# Shaping a nanobody against a Gemmobacter ATP-binding protein

Our target was an ATP-binding protein from Gemmobacter: MVFERSHFRADPVSVRAALQRFEQGSVLGPLGADHRDCVLLVLAEVLNNVAEHAYAGDAGPVAVALRLRGRSIEARVVDRGGVAPALGIGRACDPLALPEGGFGTGLIRTLASGICQESRMGCNILQFRMDVDNVA

The starting nanobody, numbered sequentially along its chain, was: QVQLVESGGGLVQAGGSLRLSCAASGSISKKSVFGWYRQAPGKQRELVAAIFYRKGTFYADSVKGRFTISRDNAKNTVYLQMNSLKPGDTAVYYCNLGDLRVYTIGDYWGQGTQVTVSS

The two are predicted to dock like this:
Amino acid sequence: MVFERSHFRADPVSVRAALQRFEQGSVLGPLGADHRDCVLLVLAEVLNNVAEHAYAGDAGPVAVALRLRGRSIEARVVDRGGVAPALGIGRACDPLALPEGGFGTGLIRTLASGICQESRMGCNILQFRMDVDNVA
Amino acid sequence: QVQLVESGGGLVQAGGSLRLSCAASGSISKKSVFGWYRQAPGKQRELVAAIFYRKGTFYADSVKGRFTISRDNAKNTVYLQMNSLKPGDTAVYYCNLGDLRVYTIGDYWGQGTQVTVSS
């Protein structure tokens, strides 16, 4: 089982640096180039959306965990952007509930599966999977 | 700067075929990704198919087995062969070019080409 995680600030420079580390890391590095690029494309869309929206222009913390499990890459992205917990915020596993920002809303929904978003204890948690065989 | 020019759209009856083309001007990296997206009235833009530099392909479930994406790296051109067209394929189709050296699908979009499939 191959696992990698990183934490960094949700600003464009730090996001790019994190993506570079994952590209060369233990989970994505061994993949075929096109498969790796597909995962990086989805991750980039997710992380750029966090940088643009989660902290209202301030760079707050973000953590990313990747795990290769069989033929799937499982991803978990956690930020601490403002969501009021008393508003009944819970788990949402609906691809249509993903944020509409950026060019990749249809991209994430199309390329990833098992997409779940939840808010708890001051954290926003996004989980998703990508089949390493989706690119033929 | 990259410019994208789509062509090949039109009106076709259900069951018919169309071939879309998108030519990119300028320098195209080995980390580039061409994508075909579509947007029907009142709906969100969605990825239809993508092709990576080494010609790995991805297809949305709704078009698998009917559409084929290909690219000619020497001509910086991407193609979408659309077979067995259905009325639900009616949309404006957009070409996009992403660059994974900077980890973005970027702002490089074509103007769109209308595809209309009549029943």

Every structure and change in binding here was predicted by computer, not measured at the bench.

## CDR3 and the helix around target E45

We began with K55→G/G98→R/D107→W, and against the starting nanobody this variant won on predicted affinity. Binder G98 and D107 had made no lasting contact. Now R98 lay against target L41 and formed a salt bridge with E45, while W107 rested on target E45, F103 and L107. In CDR2, G55 gained a backbone hydrogen bond to target D34, which the lysine had only grazed. Pairing a charge and covering hydrophobic surface probably helped, though we couldn't divide the credit. This became the baseline, the design we built on.

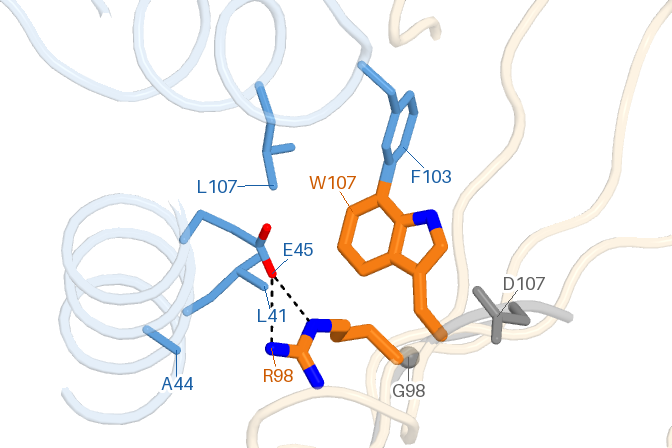
D107→W and G98→R are shown near target L41, E45, F103 and L107, with old side chains gray, new ones orange and target residues blue. Dashes in these pictures mark polar contacts in a single prediction; some don't hold up in repeat predictions, and the text doesn't count them.

## The acidic patch and the loops beside it

Next we swapped in K31→P/G56→A/F58→R, and the nanobody was predicted to bind much like the baseline. Proline gave up the lysine's salt bridges to target E23 and D37, while A56 kept the backbone bond to target D34. R58 left target T110, stayed against L111 and hydrogen-bonded to H35. The pose shifted, and perhaps gains offset losses. We kept the baseline.

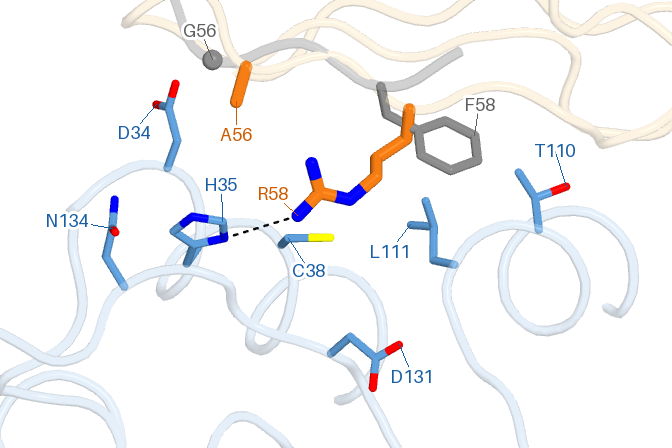
F58→R and G56→A appear beside target D34, H35, T110 and L111.

The R54→I/R98→G/Y103→R mutant was expected to bind far less avidly than the baseline. Binder R54 had touched target A33 and D34, R98 had paired with target E45, and Y103 had leaned on target A44. The variant couldn't be placed reliably, so the lost salt bridge was only one suspect, and we set it aside.

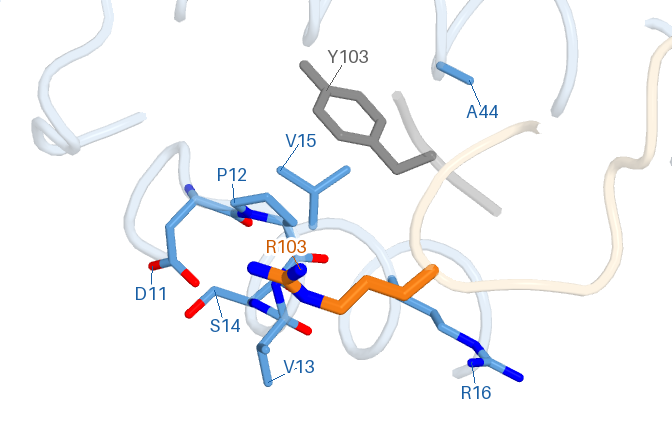
Y103→R is laid onto the earlier pose, near target V15, R16 and A44.

## CDR3 around target L40 and L41

When D99→Q was applied alone, computed binding went up. The aspartate had had no stable partner, and the glutamine merely brushed target L41, which explained little. But the pose moved: binder V33 met target L41, and framework Y37 and R45 reached target T105, while binder F52 and L100 slipped off target D37. Removing a negative charge near an acidic helix may have favored this arrangement. Q99 joined the baseline.

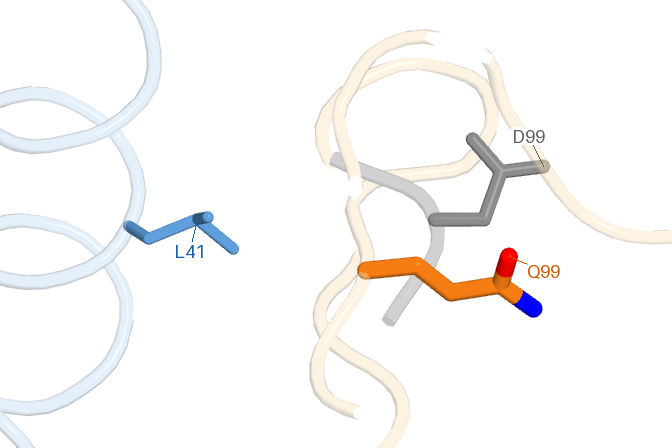
D99→Q is shown with target L41.

With G55→V/L100→R/Y103→T in place, modelled binding was far weaker than the baseline's, and no credible pose emerged. Binder L100 had covered target L40 and L41, and Y103 had stretched across target R16, L19, Q20 and E23, hydrogen-bonding to that glutamate. A charge against leucines and a missing ring were both plausible costs, and valine may have strained the backbone that bonded to target D34. We kept none of them.

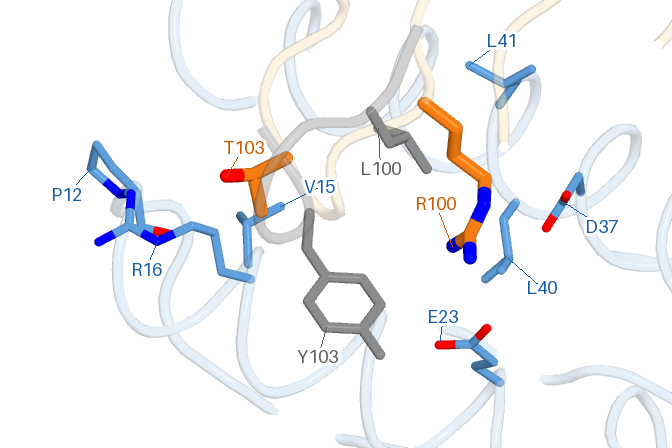
Y103→T and L100→R are overlaid on the earlier pose, by target R16, E23, L40 and L41.

Against the same baseline, K30→Y/T57→L/L100→Y lost heavily on predicted affinity. Binder K30 had only skimmed target D37, and T57 had held target A136 backbone to backbone. That left suspicion on a tyrosine crowding target L40 and L41, but there was no dependable structure to check. The baseline stood.

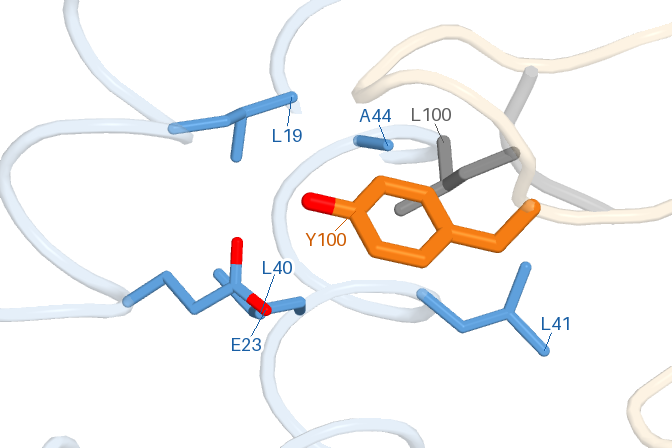
L100→Y is drawn among target L19, E23, L40 and L41.

We then swapped in R98→Y/L100→N/Y103→P and ended up with a far weaker predicted binder, whose position was uncertain. Binder R98 had linked target E45, L107 and the backbone of T105. This step removed its charge, the hydrophobic side chain at 100 and the ring at 103 together, so any of them could have mattered. We dropped it.

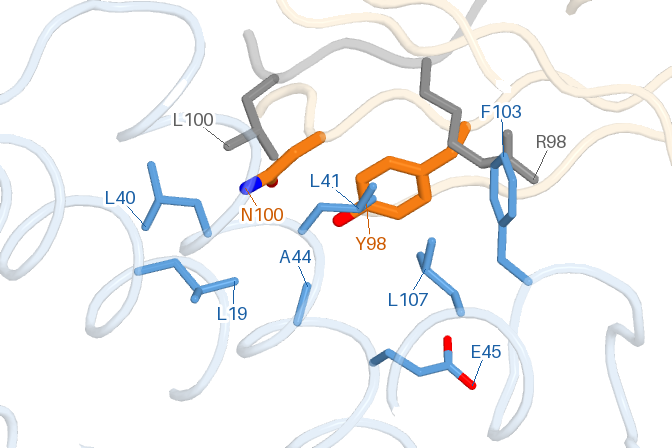
R98→Y and L100→N appear with target L40, L41, E45 and L107.

## The helix from target R16 to E23

The T57→A/V102→A/Y103→N mutant was predicted to bind less avidly than the baseline. A57 preserved the backbone bond to target A136, and A102 gained one to target R16. But N103 just grazed that arginine, where tyrosine had lain along the helix. Losing the ring seemed the likeliest cost, and the baseline stayed.

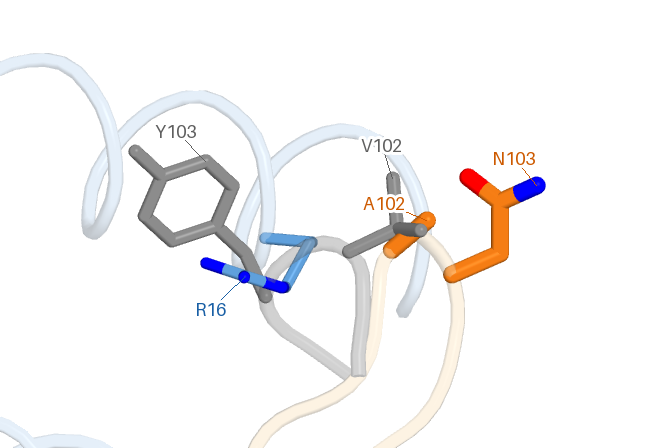
Y103→N and V102→A are shown by target R16, with the old binder laid onto the new pose.

## CDR1 and CDR2 at target D34 and D37

When F52→G/R54→H/V102→E was applied, predicted binding went down. Binder F52 had nestled against target D34, C38 and V135, and glycine held none of them. H54 still hydrogen-bonded to target D34 but lacked arginine's salt bridges to D34 and D37. E102, like the valine, hardly reached target R16. The emptied aromatic site looked costly, and we moved on without these substitutions.

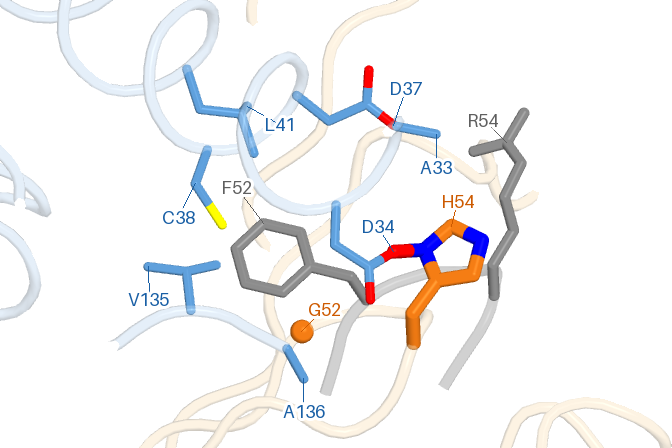
R54→H and F52→G are drawn near target D34, D37, C38 and V135.

With only K31→F in place, computed binding was far weaker than the baseline's, with no trustworthy pose. Phenylalanine couldn't replace the salt bridges to target E23 and D37. Yet the proline variant had lost those too and tied, albeit with other substitutions and on an earlier baseline. So a bulky, nonpolar ring among acids may have been the greater problem. We kept the lysine.

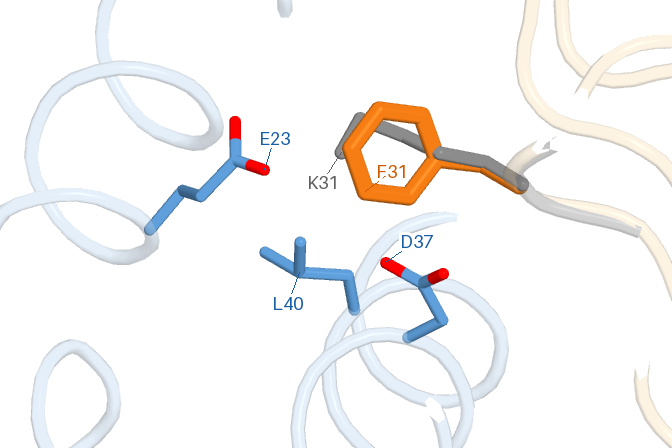
K31→F is superimposed on the earlier pose, beside target E23, D37 and L40.

## Along the helix from target D34 to N48

Against the baseline, R54→P/G56→L/I105→L lost on modelled affinity. P54 still touched target D34, but the salt bridges went, as did the backbone hydrogen bonds from binder positions 54 and 56. Proline has no amide hydrogen to donate, and leucine can't bend as glycine does. L105 met target A44, E45 and N48 just as isoleucine had, so CDR2 seemed the likelier trouble. Nothing was carried forward.

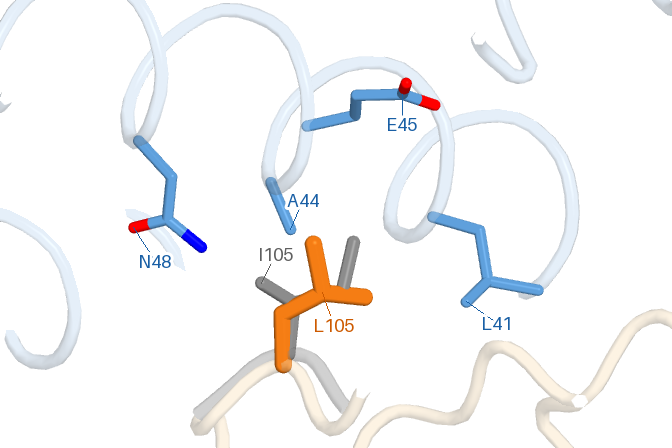
I105→L is shown against target L41, A44, E45 and N48.

We swapped in V33→A/R54→K/I105→L and got a stronger predicted binder. K54 lacked arginine's salt bridges but retained the backbone bond to target D34. Binder A33 eased away from target L41, and L105 sat on target A44 and E45 without N48. These contacts didn't explain the gain. All three substitutions entered the baseline.

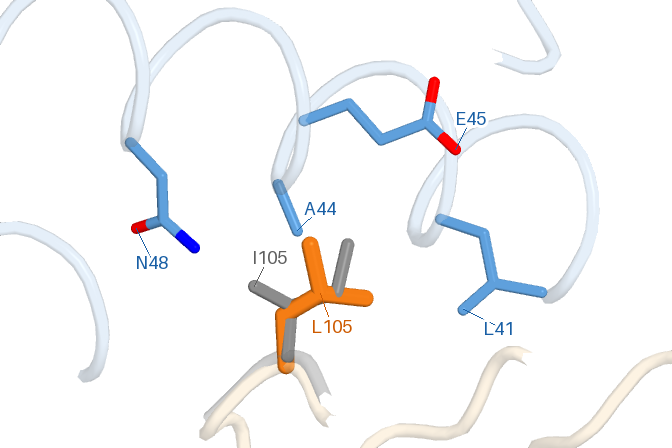
I105→L appears alongside target L41, A44, E45 and N48.

The G56→D/T104→D/L105→T mutant was expected to bind far less avidly than this baseline, and it found no convincing pose. Binder G56 had bonded to target D34, so an aspartate there might have been repelled. T104 had scarcely met target R16, while threonine at 105 offered less hydrophobic surface to target A44 and E45. We discarded the variant.

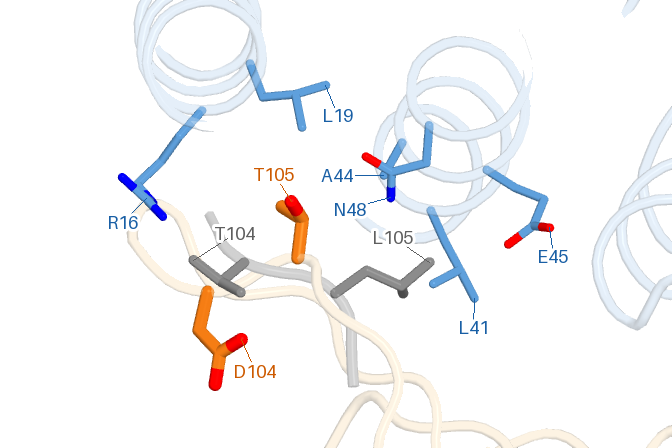
L105→T and T104→D are drawn with target R16, A44, E45 and N48.

When G55→M/G56→N/R98→W was applied, computed binding fell sharply. Both glycines' backbone bonds to target D34 disappeared. W98 settled among target L41, V42, L107 and L111 but couldn't form the salt bridge to E45. The pose shifted, and binder Y37 and R45 let go of target T105. Extra hydrophobic contact apparently couldn't replace those interactions, so the baseline held.

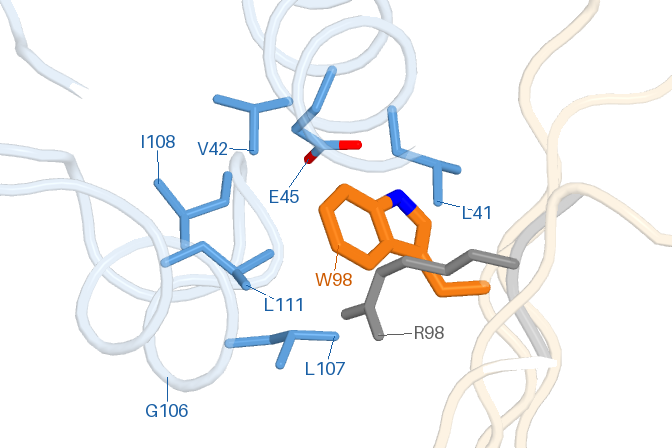
R98→W is shown among target L41, V42, E45, L107 and L111.

With K54→L/Y103→F/L105→I in place, predicted binding was far weaker than the baseline's, and the complex couldn't be modelled with confidence. Isoleucine had served at 105 before, which pointed toward the other substitutions. Phenylalanine lacked tyrosine's hydroxyl for bonding to target E23, and leucine put a nonpolar side chain by target D34. We couldn't separate these effects, and kept the baseline.

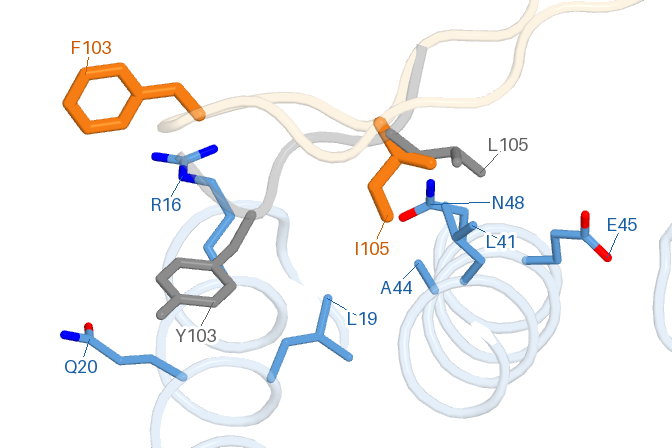
Y103→F and L105→I are laid onto the earlier pose, near target R16, L19, Q20, A44 and E45.

## The whole interface

The best design carried V33→A/R54→K/K55→G/G98→R/D99→Q/I105→L/D107→W. Its interface was modelled confidently, and its predicted binding was far stronger than at the start.

Its sequence was: QVQLVESGGGLVQAGGSLRLSCAASGSISKKSAFGWYRQAPGKQRELVAAIFYKGGTFYADSVKGRFTISRDNAKNTVYLQMNSLKPGDTAVYYCNLRQLRVYTLGWYWGQGTQVTVSS

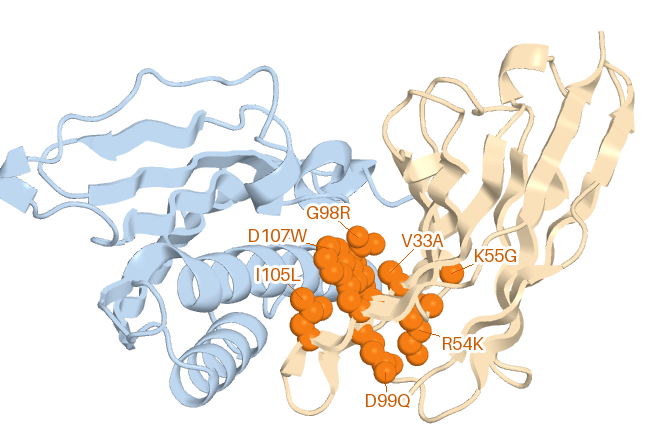
The final complex shows the target in pale blue and the binder in pale orange, with side chains that differ from the start as orange spheres.

So what did this target want? In CDR3, the predictions favored arginine at 98 facing target E45, leucine at 100 over target L40 and L41, and tyrosine at 103 along target R16 to E23. Every variant replacing one of these fared worse, although always with other substitutions. They also favored glutamine over aspartate at 99, the only gain traced to a single substitution. The best design added an aliphatic leucine at 105 and a tryptophan at 107, which joined framework Y37, R45 and W109 around target T105.

At the acidic patch, the predictions favored a binder with lysine at 31, an aromatic ring at 52, a basic residue at 54, and glycines at 55 and 56 whose backbone could reach target D34, though alanine at 56 appeared tolerable. They argued against phenylalanine at 31 and, less directly, against bulky or acidic residues in that glycine turn and polar replacements at 100 and 105.